A Helical Minibinder Against a Putative Se/S Carrier Domain

A histidine on one of the target's helices marks this site, with a threonine and an isoleucine nearby, charged residues farther along, and strands and loops alongside. The target was a putative Se/S carrier protein-like domain-containing protein from Clostridia, possibly just one domain of it. Every structure and outcome here came from a model's predictions, and experiments might tell a different story.

The target sequence was: MEKEFYVIAFESTHYAIMIEKKLKEKYNIQTIPTPREITASCGLSIKFEGEILEDIKNELIYQKSDMNLLNIYRIIRVGNKKEAEKINWR

The starting minibinder, 89 residues long, was: SLLRKEIEEAIEFIKNAKSYDSSFRRRLVRMLSKIIVGFAKRRPDKAFLAAILRNFVIRYKKAKDSKEKKKIVSDIISLLEKMLEYLDQ

Here is the predicted structure of the unmutated complex.
């Protein structure tokens, strides 16, 4: 079981689906239900691994993505529990 | 398949809506409730999409005005189109 992974969470389903389409053309991502540890309006999220974190950040900046519509979180497994930390991606 | 046709019918029904009155609401809820159950059975590995759709139905029932309703049904169409994509796999 992996110790950490990253999630993009969204405030809009339209935005989530739009971003998912753009990212999966270039990157290895997975569409998942939004983890319980994250408060977001949209229950659909994008999971990715830390190896591409900087690439994902740069792509979101290039797309001029709206910080009010998405955020990146690092999900850390601590024992049986998961904790979420919001990442400064701009 | 029957589920595919049900999803396509729901998308068309929403797109052709002239108003978001109580008649539209009752039929929308009926159509989506059927899709929620059917999709979760057909693709249990993607059942979280059905759960998201169920949450949109709840939010639609609570919506205050046509502007909020329009935004919610737009999101519903996007989700239904994603569900169709998974049925084609």
């Amino acid at each position: 079981m992996e110790k950490e992974f990253y999630v993009i969470a969204f405030e809009s389903t339209h935005y989530a689906i739009m971003i998912e389409k753009k990212l999966k053309e270039k990157y290895n991502i997975q569409t998942i239900p939004t983890p319980r540890e994250i408060t977001a309006s949209c229950g659909l999220s994008i999971k990715f691994e830390g190896e591409i974190l900087e690439d994902i950040k740069n792509e979101l900046i290039y797309q001029k993505s709206d910080m009010n519509l998405l955020n990146i979180y690092r999900i850390i497994r601590v024992g049986n529990k998961k904790e979420a930390e919001k990442i400064n991606w701009r | 398949s029957l589920l595919r046709k049900e999803i396509e019918e729901a998308i068309e029904f929403i797109k052709n809506a002239k108003s978001y009155d109580s008649s539209f609401r009752r039929r929308l809820v009926r159509m989506l409730s059927k899709i929620i159950v059917g999709f979760a059975k057909r693709r249990p590995d993607k059942a979280f999409l059905a759960a998201i759709l169920r949450n949109f139905v709840i939010r639609y029932k609570k919506a205050k005005d046509s502007k909020e309703k329009k935004k919610i049904v737009s999101d519903i169409i996007s989700l239904l189109e994603k569900m169709l994509e998974y049925l084609d796999q």

At the outset, the binder's third helix laid Phe48 against target Thr31, Ile32 and Pro33, Ile52 against Gly43 and Leu44, and Phe56 against Thr13. On its fourth helix, Asp75 touched target Thr13 and Ser78 hydrogen-bonded to His14. Binder Lys82 formed a salt bridge with target Glu20 but also lay near the like charge of Lys24. Each mutant was made from the best design so far, the current lead, and compared with it.

We began with A51R/F56L, on the third helix, and computed binding went up. Arg51 just reached target Pro33, where alanine had made no steady contact, while Leu56 only grazed Thr13. Binder Asp75 gained a hydrogen bond to target Ser12 and Ser78 settled against His14, though Phe48 left Thr31. Perhaps the smaller residue at 56 let the fourth helix seat better, but the mutations were not separated. Both were carried forward.

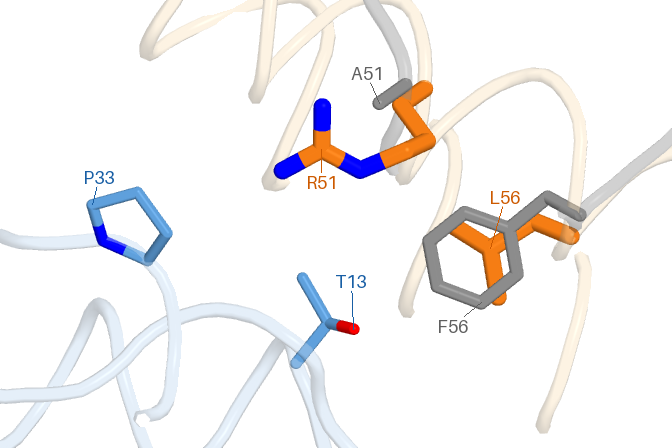
F56L and A51R near target Thr13 and Pro33, with old side chains in gray, new ones in orange and target residues in blue. Throughout, dashed lines are the polar contacts of just the one model drawn; a bond that most other predictions lack is treated as absent in the text.

Next came S74I/K82Y, on the fourth helix, which was predicted to be strongly beneficial. Ile74 rested against target His14, which serine had scarcely reached. Tyr82 gave up lysine's salt bridge, but its ring lay against target Ile17, Glu20 and Leu44, and it hydrogen-bonded to Glu20 and Thr31. Tyrosine plausibly suited this partly greasy, partly polar spot, and it removed the like charge beside Lys24. Binder Phe48 also regained Thr31, and Glu85 formed a salt bridge with target Lys21. The pair shared the credit, and this became the current lead.

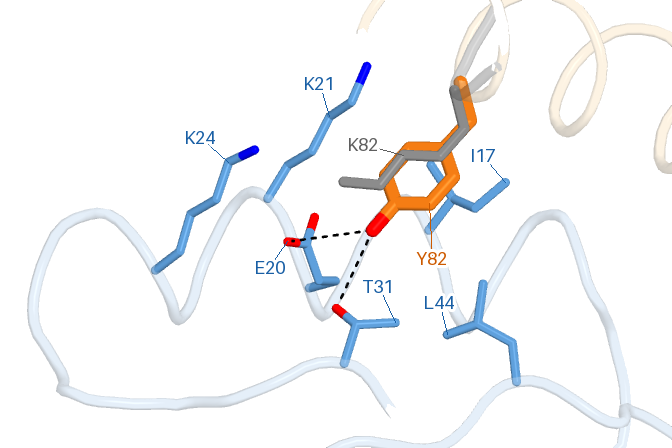
K82Y among target Ile17, Glu20, Lys21, Lys24, Thr31 and Leu44.

With L49A/I74L/D75Y, computed binding fell sharply. The model could no longer place the binder reliably, so there were no new contacts to read. Previously, binder Leu49 had brushed target Leu44, Ile74 had covered His14, and Asp75 had touched Thr13 while hydrogen-bonding to Ser12 and the His14 backbone. A tyrosine may have been too large for that last position, though any of the three mutations could have contributed.

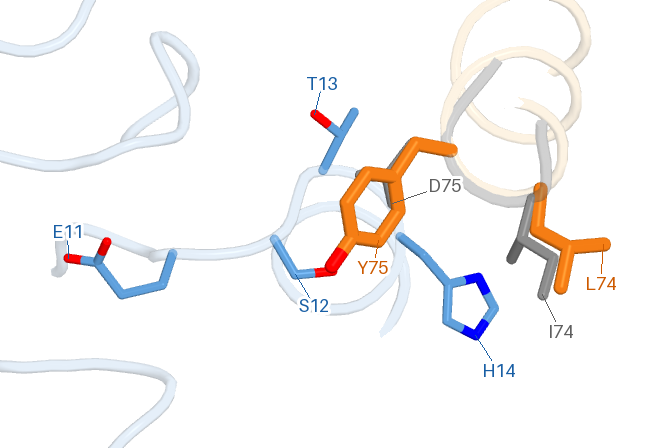
D75Y and I74L, laid onto the earlier design's pose, beside target Glu11, Ser12, Thr13 and His14.

F48Y/L49Y, on the third helix, was predicted to be very harmful. Tyr48 kept target Ile32 and Pro33 but lost Thr31. Tyr49 pressed on target Leu44, while binder Tyr82 lost its contact there. The added bulk and hydroxyl groups may have disturbed a largely nonpolar patch, and the current lead stayed.

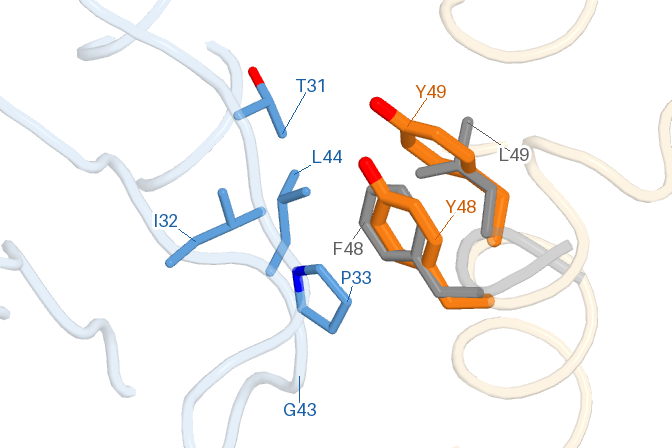
F48Y and L49Y beside target Thr31, Ile32, Pro33, Gly43 and Leu44.

The mutant R59S/S78A was predicted to be neutral. Binder position 59 gave up only a glancing contact with target Ser41. Ala78 still sat against target His14 without serine's hydrogen bond, and binder Asp75 picked up a bond to that histidine, perhaps compensating. Neither mutation was kept.

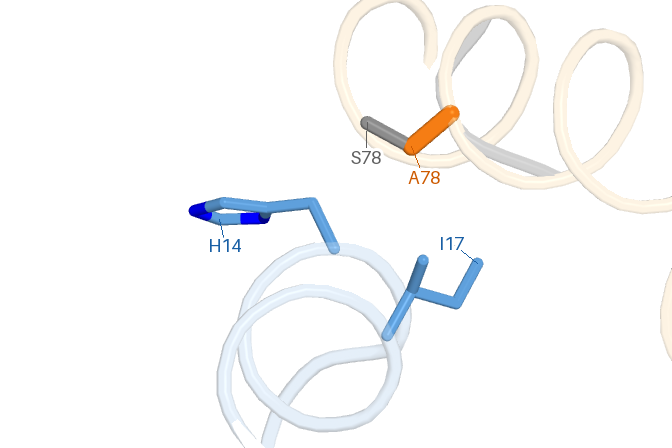
S78A beside target His14 and Ile17.

V37P/I52V/D75S proved superior by the score. Position 37, on the second helix, had no steady target contact before or after. Val52 kept target Gly43 but released Leu44, which binder Phe48 and Leu49 now both packed against. Ser75 retained the hydrogen bond to the target's His14 backbone while giving up Ser12 and Thr13, and binder Leu56 closed onto Thr13. Smaller side chains at 52 and 75 may have let their neighbors fit more closely. All three mutations went into the new lead.

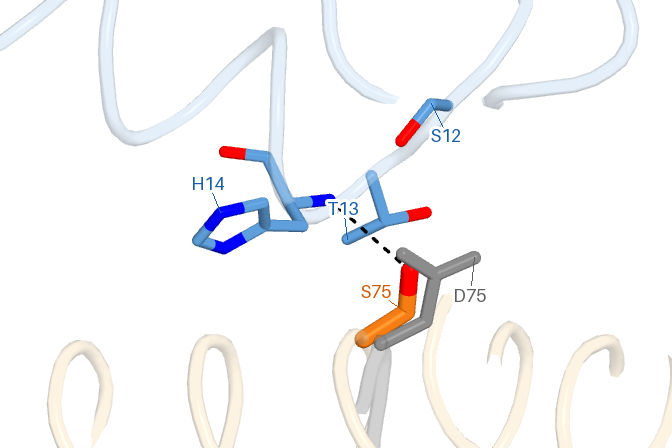
D75S beside target Ser12, Thr13 and His14.

Computed binding dropped steeply with I74H/S75Q. His74 made no steady contact, losing isoleucine's hold on target His14. Gln75 traded the bond to the His14 backbone for packing on Ser12 and Thr13 and hydrogen bonds to Thr13. Meanwhile, binder Leu49 left target Leu44, Leu56 left Thr13, and Leu79 shifted from Ile17 to Thr13. The new polar contacts apparently could not make up for the disturbed nonpolar ones.

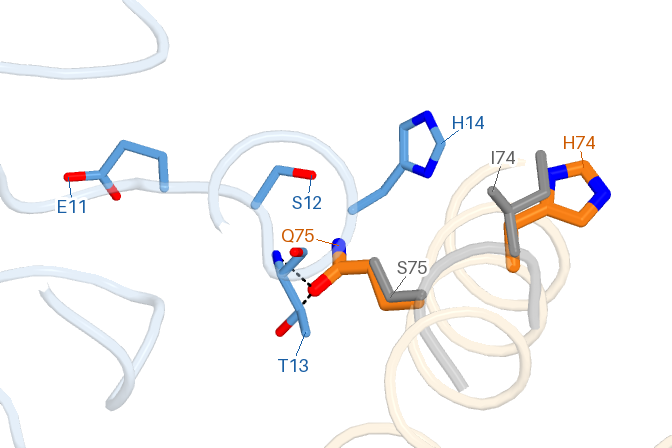
S75Q and I74H near target Glu11, Ser12, Thr13 and His14.

R4K/I14A/A47S left computed binding about where it was. Binder positions 4 and 14 lay on the first helix and 47 on the third, and none steadily touched the target in either form. The current lead was retained.

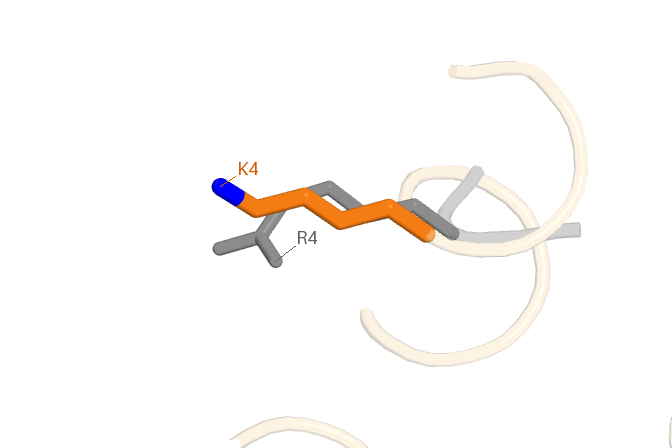
R4K, with no target residue close enough to be drawn.

K41R/K70R was predicted to be harmless. These swaps, on the second and fourth helices, preserved positive charge at positions with no steady target contact, and they were not adopted.

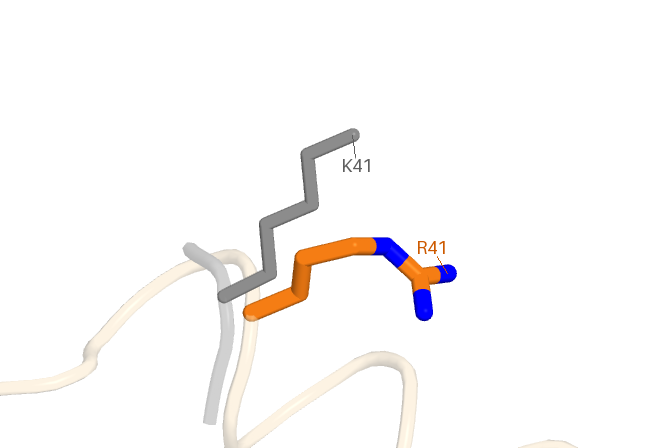
K41R, with no target residue within drawing range.

For E6Q/V29A/E68R, the prediction was again neutral. The mutations removed a charge on the first helix, trimmed a side chain on the second and reversed a charge on the fourth, all without engaging the target.

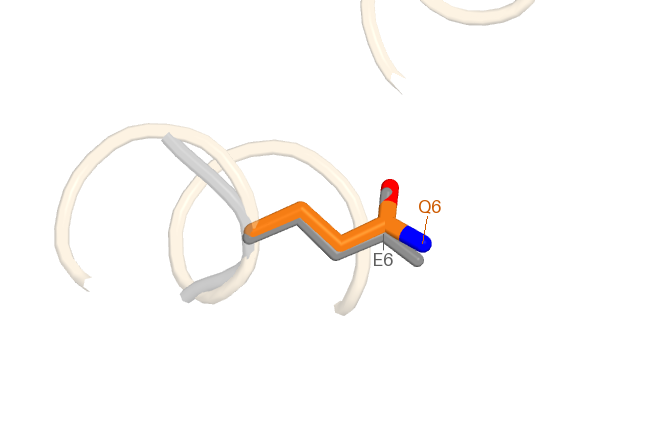
E6Q, with no target residue near enough to appear.

E6Q/V29A alone also made no real difference to computed binding. Neither position gained a contact, and comparison with the previous mutant suggested that the charge reversal at 68 had mattered little. The lead was unchanged.

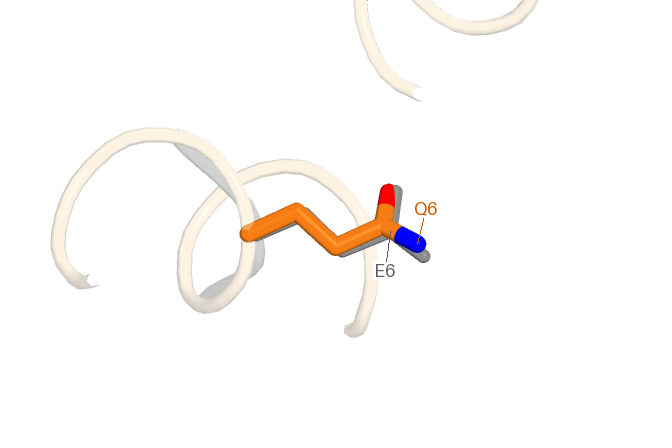
E6Q, shown without target residues because none is close enough.

L49A/V52A/Y82F was predicted to be severely deleterious. No dependable binding arrangement emerged. The alanines cut back the binder side chains that had met target Leu44 and Gly43, and phenylalanine lacked the hydroxyl that let Tyr82 bond to Glu20 and Thr31. Both mutants containing L49A had now lost a reliable placement, but each carried other mutations, so the blame could not be assigned.

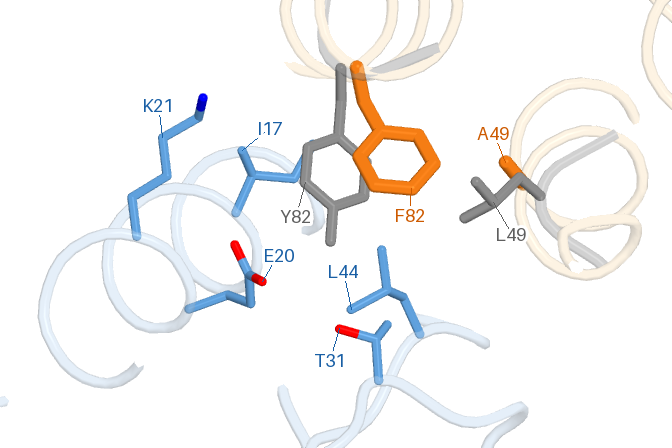
Y82F and L49A, laid onto the earlier design's pose, with target Ile17, Glu20, Lys21, Thr31 and Leu44.

With S78A/E85Q, on the fourth helix, computed binding held roughly steady. Ala78 again lay against target His14 without a hydrogen bond. Gln85 lost glutamate's salt bridge to target Lys21 and merely brushed Lys24, and binder Tyr82 slipped off Leu44. Those interactions therefore seemed dispensable here, although the mutant offered no gain and was set aside.

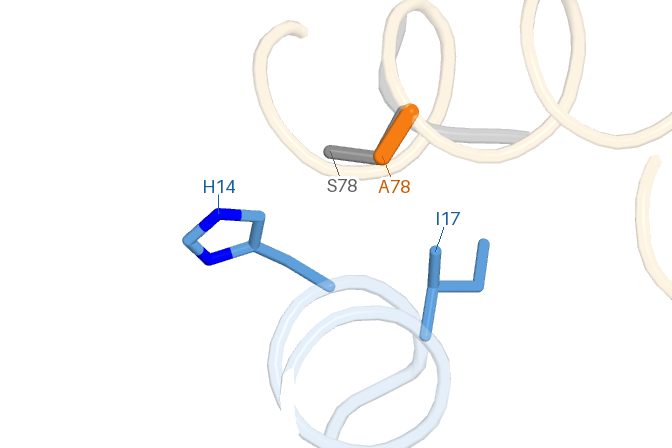
S78A with target His14 and Ile17.

F48W/L79Q came out far inferior by the score. Trp48 reached the same target residues as phenylalanine, namely Thr31, Ile32, Pro33 and Leu44. On the fourth helix, Gln79 touched target Thr13 instead of Ile17. Binder Leu49 lost Leu44, and Tyr82 gained packing on Thr31 but lost its hydrogen bond to Glu20. The larger ring may have crowded its neighbors, or a polar amide may have been a poor substitute for leucine beside Ile17.

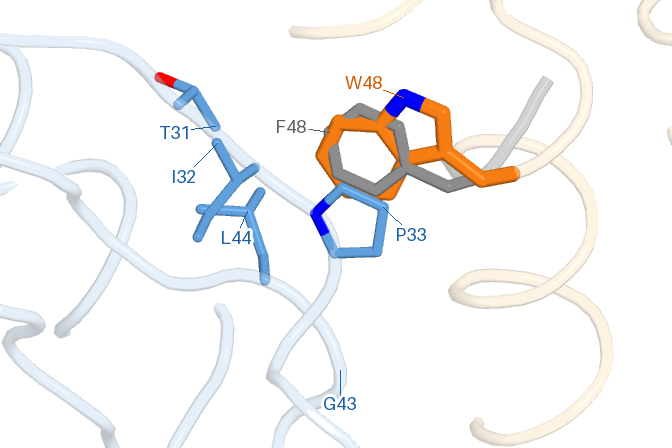
F48W against target Thr31, Ile32, Pro33, Gly43 and Leu44.

The combination E12S/K70R/D88N was predicted to be neutral. It removed negative charges from the first helix and the end of the fourth, and exchanged one basic residue for another. None of these positions held a steady target contact, and the lead stood.

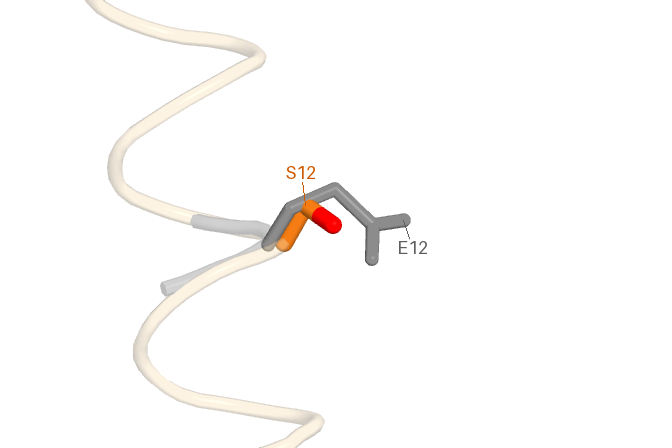
E12S, with no target residue close enough to be shown.

L79F/E85D sent computed binding down a long way. Phe79 kept target Ile17 and added Thr13, while the shorter Asp85 no longer reached Lys21. Binder Phe48 and Leu49 both came off target Leu44, and Tyr82 lost its bond to Thr31. Since that salt bridge had been lost earlier at little cost, the ring at 79 was the likelier cause, perhaps wedging the surfaces apart.

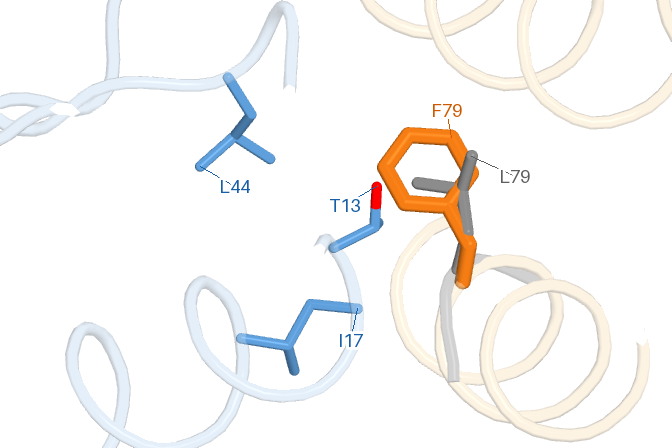
L79F near target Thr13, Ile17 and Leu44.

L32A/R59Q/E68R was predicted to be harmless. Gln59 skimmed target Ser41 much as arginine had, and binder positions 32 and 68 stayed out of steady contact. These mutations were not carried forward.

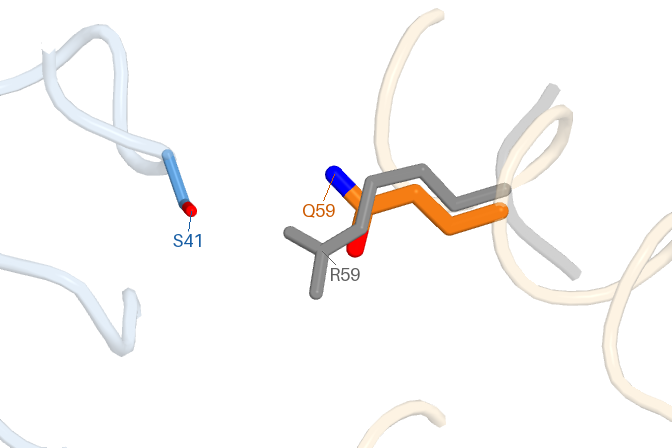
R59Q beside target Ser41.

With V52I/R59A/Y86A, computed binding went down. Ile52 reached target Leu44 again, in addition to Gly43, and binder Leu49 lost its own contact with Leu44. The alanines gave up faint contacts with target Ser41 and Thr31. Position 59 had tolerated earlier changes, which pointed toward isoleucine's extra bulk or the missing Tyr86 ring, without distinguishing between them.

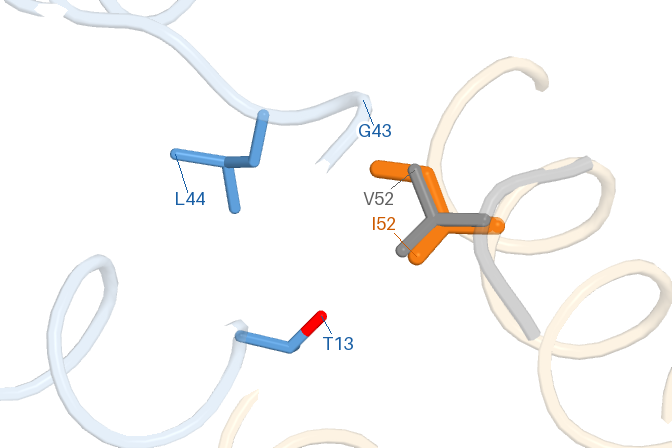
V52I near target Thr13, Gly43 and Leu44.

The best design overall therefore carried V37P/A51R/I52V/F56L/S74I/D75S/K82Y. Its predicted binding was far better than the start's, and its interface was modelled with confidence.

Its sequence was: SLLRKEIEEAIEFIKNAKSYDSSFRRRLVRMLSKIIPGFAKRRPDKAFLARVLRNLVIRYKKAKDSKEKKKIVISIISLLEYMLEYLDQ

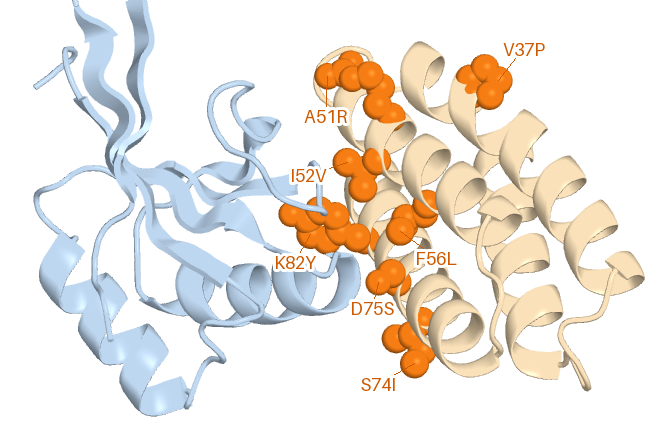
The whole final complex, with the target in pale blue, the binder in pale orange and side chains that differ from the start as orange spheres.

So what did this target want? The predictions favored a closely fitted, mostly nonpolar face on the binder's third and fourth helices, though mutations came in groups and individual preferences remain inferences. On the third helix, that meant phenylalanine at 48 against target Thr31, Ile32, Pro33 and Leu44, leucine at 49 on Leu44, a compact valine at 52 over Gly43, and leucine at 56 by Thr13. On the fourth, it meant isoleucine at 74 against target His14, a small hydrogen-bonding residue at 75 for its backbone, serine or alanine at 78, and leucine at 79 against Ile17. Tyrosine at 82 joined the target's helix and strands, packing on Ile17 and Leu44 while bonding to Glu20 and Thr31.

The predictions disfavored mutants with larger rings at 48, aromatics at 49 or 79, long or bulky residues at 75, polar replacements at 74 or 79, or alanine at 49, including one that also stripped the hydroxyl from 82. The salt bridge from binder Glu85 to target Lys21 appeared optional, and mutants that changed only residues away from the interface left computed binding much the same.